Minibinder variants against a DUF4143 domain-containing protein

The target is a DUF4143 domain-containing protein from Eubacteriales.

Target sequence: MENIIFNELIIRECSVDIGIVYGNEKNANGKVTPVAREIDFIATSGGKKTYIQSAYALETEEKAVIENKPFSLTGDSFPKIIVRHDIRKRWYDDKGILNISVIDFLLDDSLV

Starting binder, the first reference: SRIERVKHRFFSALQVADVDEALEALIQYYPDVSDAEIWELAEAFVRETGSSESVESVYRRARRYRDRAAQ

A model of the two together, with the target as the first chain:
């Protein structure tokens, strides 16, 4: 799935990077510490960025929290997308993150 | 060209879906595909995948999806 998404971004003429995002998070002791987290793809085109995570399925709340965590560290309002296999209709969550099926991501050329 | 872009989208979708799901989804994004374009998609599908289905069978099914989407 990641290769399919990567190839599509290249075909759309995006610059694509595997992203590292930096920020601060509370650890188990309540102390705020610096952290770095990976984002599967950062697609850049014409000065715009799109942050993209891919997952086969997010069947538990715990998996969804983990997959969404890097998005909280970007410090910007650029679009954030989770591409998944386990849904049929897209939606935006309460943080504005788009959840979309892989087939809809591949067919909708307006997203990136 | 438009038909080459439509073919590309179709084969991208086929990486993650069966032919019926891919055709139905494609028509959502290209609801104005012509009969000639649908025929080309069906030909490319049979040729590239080695499907045992006839070009005509795939063509008729895709037309049905387009006609349903137009309602």

All structures and binding effects described here are predicted by computation, not measured in the laboratory.

The p.Gln15Val/p.Val16Ile variant is predicted to bind far more weakly than the reference. In the binder's first helix, Gln15 rests against target Ile4, and Val16 against target Val102 and Ile103. With both mutations the binder cannot be placed reliably, and their separate effects are unknown.

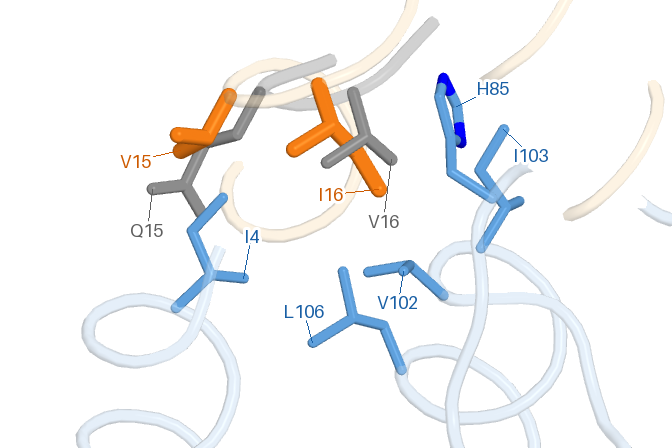
Binder p.Gln15Val/p.Val16Ile near target Ile4, Val102 and Ile103, with old side chains gray, new ones orange and target residues blue. Throughout, dashed lines are the polar contacts of just the one model drawn; the text counts only contacts that most of the models share.

With p.Tyr30Lys, predicted affinity is lower and the binding geometry becomes uncertain. Binder Tyr30 lies in a loop and has no persistent contact with the target, so the contacts do not explain the loss.

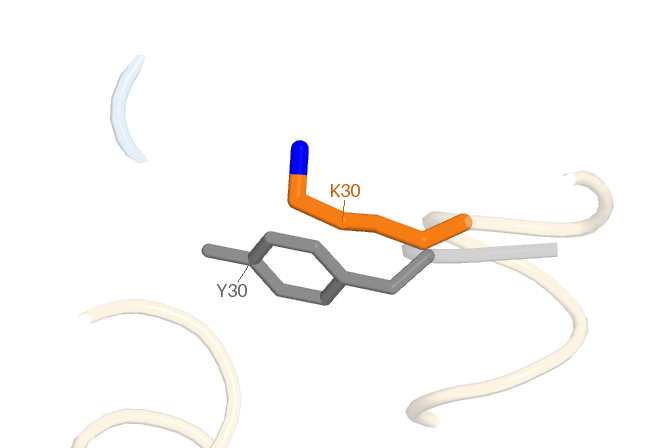
Binder p.Tyr30Lys, with no target residue near enough to draw.

Predicted binding is improved by p.Val33Leu, which becomes the reference. Neither side chain at this loop position stays in touch with the target, so the effect is probably indirect. Elsewhere, binder Arg5 gains a salt bridge to target Glu8 while approaching target Arg12, and binder Arg9 gains a hydrogen bond to the backbone of target Leu106. Binder Ala13 loses contact with target Leu107.

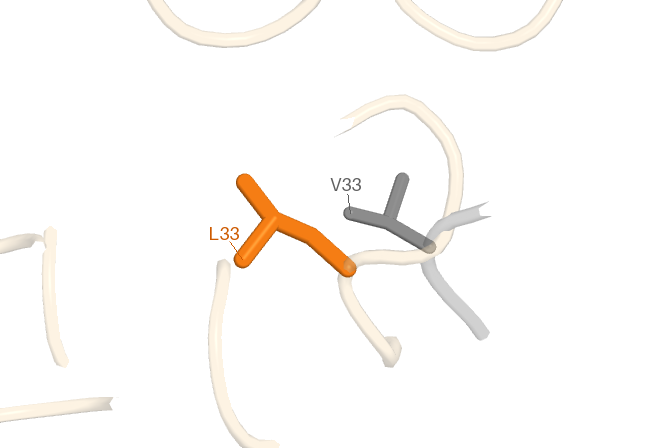
Binder p.Val33Leu, with no target residue in drawing range.

For p.His8Arg/p.Tyr29Asn, predicted affinity decreases sharply, and no reliable complex emerges. Binder His8 had leaned on target Ile11. Tyr29, in the binder's second helix, had hydrogen-bonded to target Arg90 and Asp104 and lain against Asp104, Leu107 and Asp108. Asparagine may be too short to do the same, though the arginine could also contribute.

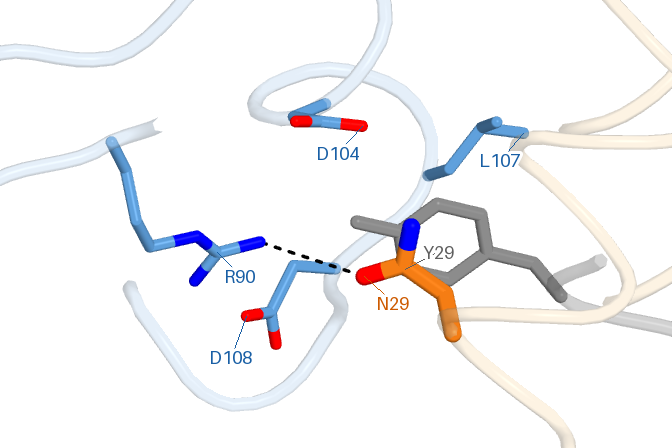
Binder p.Tyr29Asn beside target Arg90, Asp104, Leu107 and Asp108.

The p.Arg9Gln/p.Tyr29Phe variant is far inferior by the score and has no well-defined binding mode. In the reference, binder Arg9 forms salt bridges to target Glu8 and Asp109, bonds to the Leu106 backbone and lies on Leu107, although it is close to the target's positive Arg12. The variant removes both this arginine's charge and the hydroxyl of binder Tyr29, so it cannot show which matters.

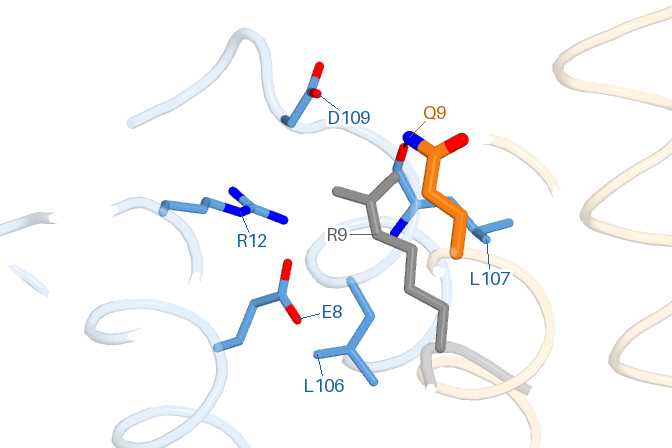
Binder p.Arg9Gln among target Glu8, Arg12, Leu106, Leu107 and Asp109.

Predicted binding is reduced with p.Arg5Lys/p.Arg9Ile. Binder Lys5 pairs with target Asp109, whereas Arg5 paired with Glu8. Binder Ile9 sits against target Leu106 and Leu107 but cannot form the arginine's polar bonds. Binder Tyr29 trades its bonds to target Arg90 and Asp104 for one to the Leu107 backbone. Binder His8 and Ser12 gain contacts while Val16 loses one, and this rearranged interface appears to be a poorer fit.

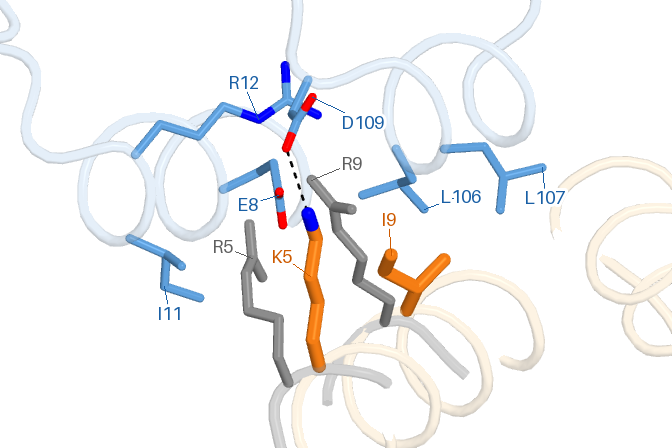
Binder p.Arg5Lys/p.Arg9Ile near target Glu8, Leu106, Leu107 and Asp109.

The p.Ala13Ile/p.Leu26Tyr variant is predicted to bind much more weakly. Binder Ala13 only grazes target Leu106, and binder Leu26 only grazes target Leu107. Enlarging both leaves the binder without a dependable placement, perhaps because the combined bulk does not fit.

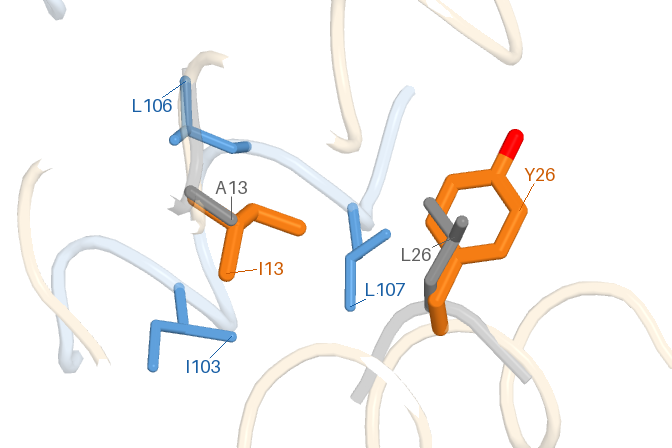
Binder p.Ala13Ile/p.Leu26Tyr facing target Ile103, Leu106 and Leu107.

With p.Arg9Met, predicted affinity is much lower and the complex is poorly defined. Methionine is long and flexible like arginine, but cannot replace its bonds to target Glu8, Asp109 and the Leu106 backbone. As with isoleucine, the result suggests that hydrophobic contact alone is not enough at binder position 9.

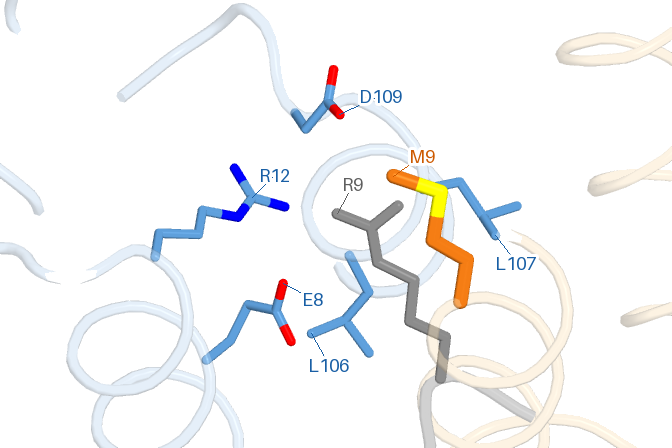
Binder p.Arg9Met near target Glu8, Leu106, Leu107 and Asp109.

Predicted binding is strongly reduced by p.Val16Ser, and the binder's position becomes uncertain. Binder Val16 covers target Val102 and Ile103. A smaller, polar serine presumably leaves this hydrophobic patch poorly covered.

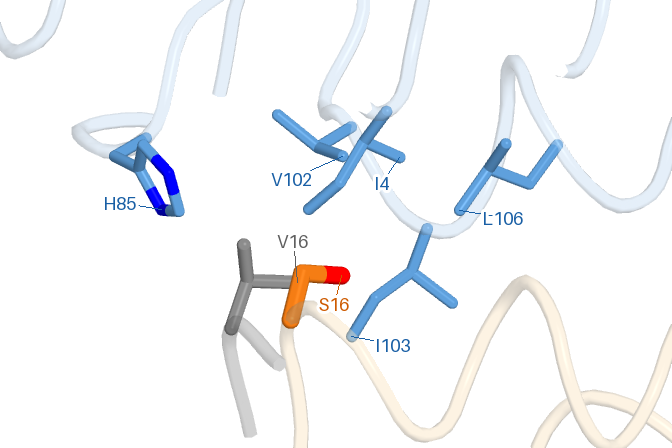
Binder p.Val16Ser beside target Val102 and Ile103.

The p.Tyr29Lys variant is far inferior by the score, with no trustworthy binding geometry. Lysine might seem suited to target Asp104 and Asp108, but it lacks the ring that rests on Leu107. It would also put a positive charge near target Arg90, which the tyrosine hydrogen-bonds to.

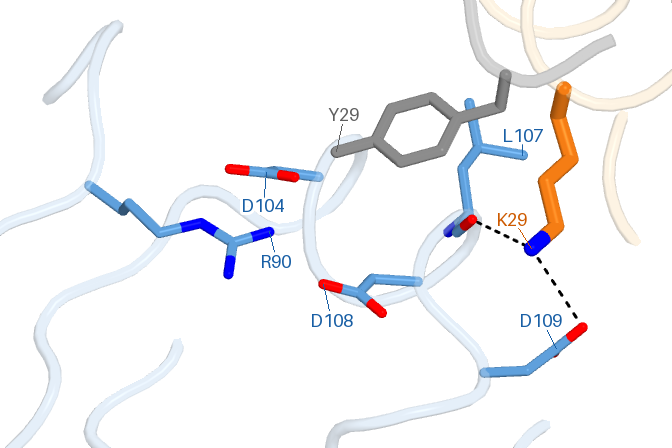
Binder p.Tyr29Lys near target Arg90, Asp104, Leu107 and Asp108.

Predicted affinity decreases steeply with p.Tyr29Phe, and the binder again finds no definite placement. Only the hydroxyl is removed, which points to its hydrogen bonds with target Arg90 and Asp104 as important. This mutation alone is enough to account for the earlier p.Arg9Gln/p.Tyr29Phe result.

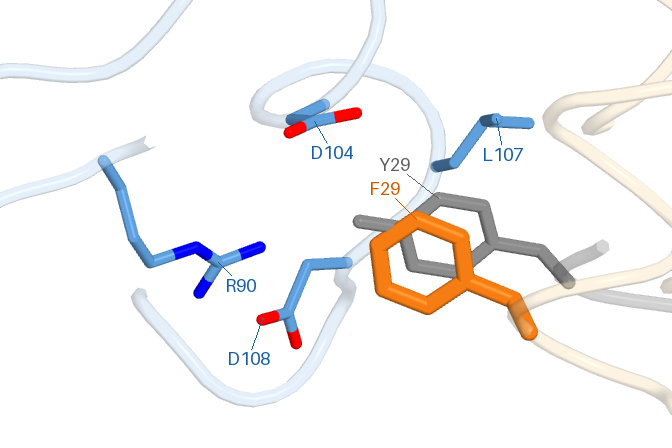
Binder p.Tyr29Phe near target Arg90, Asp104, Leu107 and Asp108.

For p.Arg9Asn/p.Glu21Phe, predicted affinity is far lower, and no convincing complex forms. Asparagine may be too short to reach the partners of binder Arg9. However, binder Glu21, which brushes target Arg88 from the second helix, loses its charge at the same time, so the cause is unresolved.

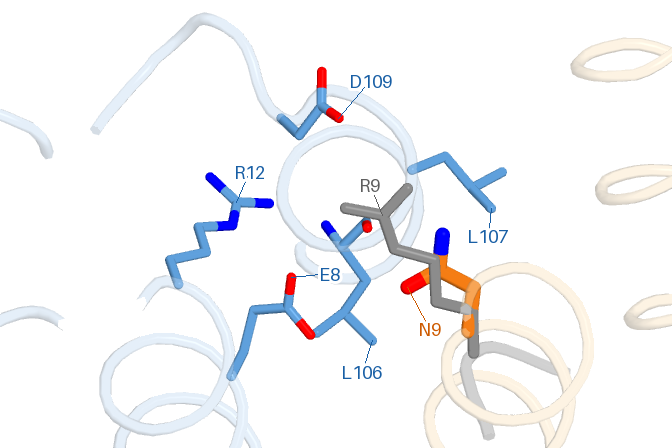
Binder p.Arg9Asn near target Glu8, Leu106, Leu107 and Asp109.

The p.Ser12Ala/p.Ala13Val variant is predicted to bind more tightly and becomes the reference. Both old residues made only glancing contacts from the first helix. Now binder Ala12 rests on target Leu106, and binder Val13 meets target Ile103, Leu106 and Leu107. Binder Arg9 gains a bond to the Leu107 backbone, while Val16 loses contact with Ile103. Modest nonpolar side chains seem to suit this hydrophobic surface, though neither mutation is tested alone.

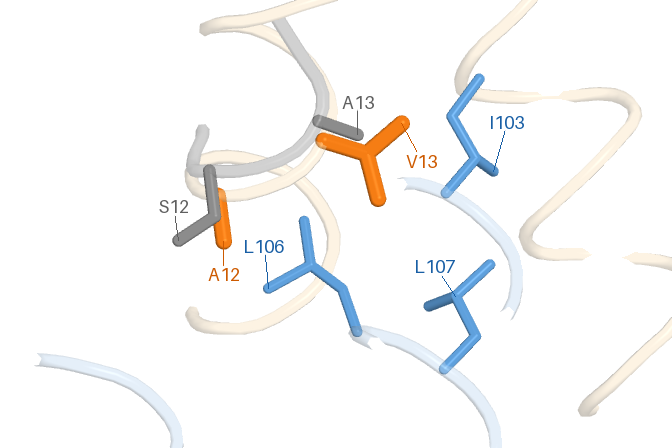
Binder p.Ser12Ala/p.Ala13Val against target Ile103, Leu106 and Leu107.

With p.Val16Ile, predicted binding is reduced. Binder Ile16 keeps the valine's contact with target Val102 and adds Ile4 and His85. However, binder Arg5 loses a salt bridge to target Asp109, and binder Arg9 loses its bond to the Leu107 backbone. The extra bulk may shift the helix, trading these polar bonds for local packing.

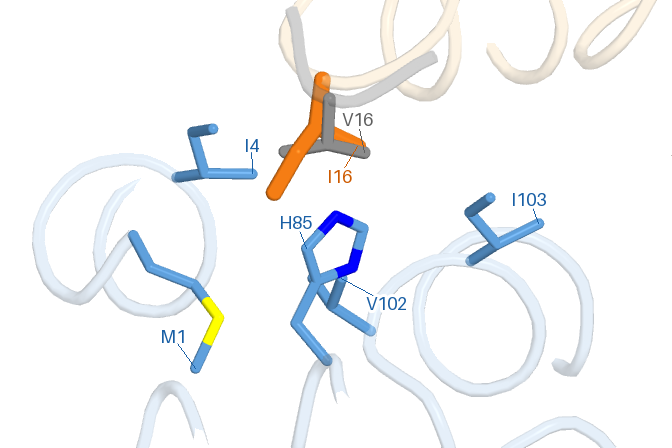
Binder p.Val16Ile near target Ile4, His85 and Val102.

Predicted affinity increases with p.Arg9Gln/p.Ile27Met, and this variant becomes the reference. Binder Gln9 gives up the arginine's salt bridges but hydrogen-bonds to target Asp109 and to the backbones of Leu106 and Leu107, while still lying on Leu107. It also removes a positive charge from beside target Arg12. These changes plausibly explain the gain, but an indirect contribution from binder Met27 cannot be excluded, although neither it nor Ile27 makes a lasting target contact.

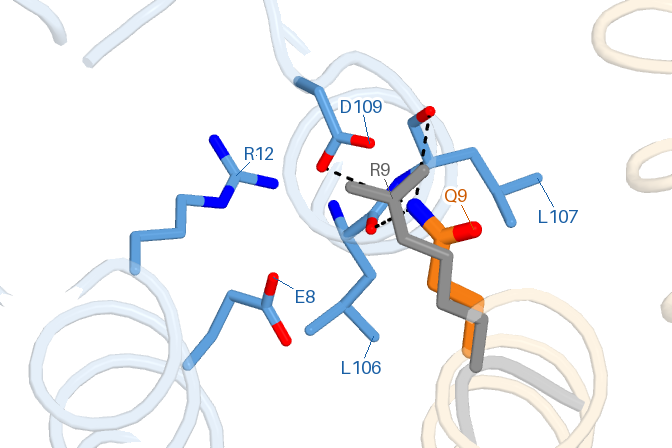
Binder p.Arg9Gln among target Arg12, Leu106, Leu107 and Asp109.

The p.Arg5Lys/p.Ala12Leu variant is predicted to bind far more weakly. Binder Arg5 bridges both target Glu8 and Asp109, whereas Lys5 holds only Asp109. Binder Leu12 stays on target Leu106 but also presses against the charged Glu8, and binder Gln9 loses its bond to Asp109. Either mutation could be disturbing this polar network.

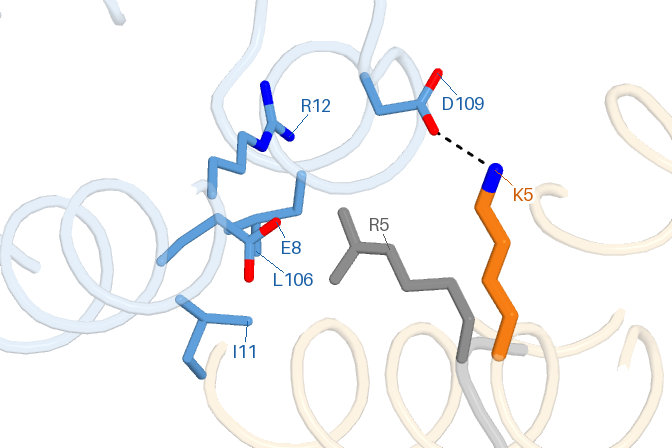
Binder p.Arg5Lys near target Glu8, Arg12 and Asp109.

With p.Leu26Arg, predicted affinity is much lower. Like the leucine, binder Arg26 only skims target Leu107, but binder Gln9 loses its bond to that residue's backbone. A charge may be unwelcome beside this hydrophobic spot, although the contacts hardly explain so large a loss.

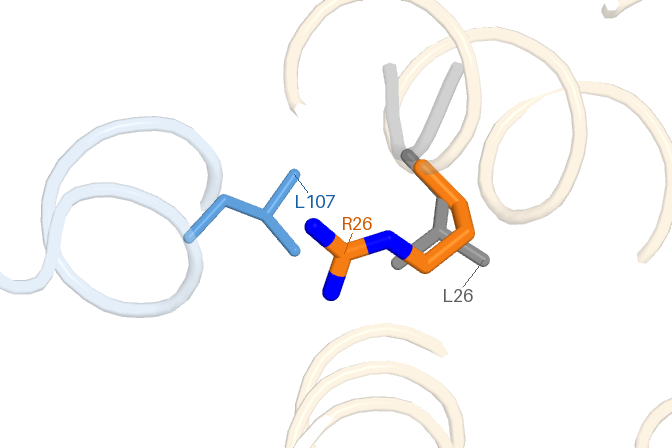
Binder p.Leu26Arg next to target Leu107.

Predicted binding is greatly reduced for p.Leu26Tyr/p.Tyr29Lys, which cannot be placed with confidence. Both binder positions border target Leu107, and the new tyrosine evidently does not make up for the old one and its bonds to target Arg90 and Asp104. Since p.Tyr29Lys alone was already very damaging, little is learned about Tyr26.

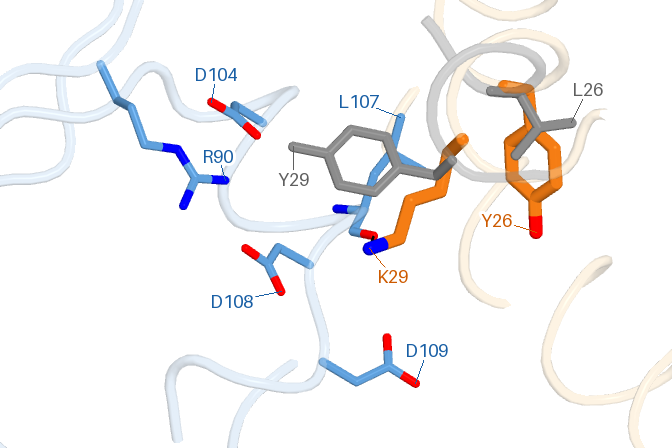
Binder p.Leu26Tyr/p.Tyr29Lys near target Arg90, Asp104 and Leu107.

The best design overall carries p.Arg9Gln/p.Ser12Ala/p.Ala13Val/p.Ile27Met/p.Val33Leu. It is predicted to bind much more tightly than the starting binder, with a confidently modelled interface.

Final sequence: SRIERVKHQFFAVLQVADVDEALEALMQYYPDLSDAEIWELAEAFVRETGSSESVESVYRRARRYRDRAAQ

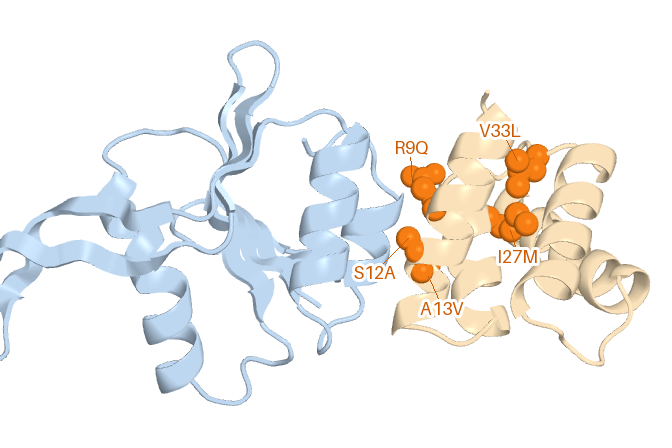
The final complex, with the target pale blue, the binder pale orange and side chains that differ from the start as orange spheres.

The predictions favor a binder that covers the target's hydrophobic Val102, Ile103, Leu106 and Leu107 with compact nonpolar side chains, here Ala12, Val13 and Val16. At binder position 16, both the smaller, polar serine and the larger isoleucine lower predicted affinity. Binder His8 and Gln15 extend the contact to target Ile11 and Ile4.

Around that patch, the predictions favor specific polar partners. Binder position 29 calls for tyrosine, with its ring on target Leu107 and its hydroxyl available to Arg90 and Asp104. Position 9 does best with a fairly long hydrogen-bonding side chain, glutamine in the best design, that reaches target Asp109 and the backbone of Leu106 and Leu107. Binder Arg5 spans target Glu8 and Asp109, though its replacement is tested only alongside other mutations. Away from the interface, binder Leu33 is favored over valine and Tyr30 over lysine, for reasons the contacts leave unclear. The changes to avoid are replacing Tyr29, making position 9 purely hydrophobic, putting arginine at position 26, and adding bulk that costs the surrounding polar bonds.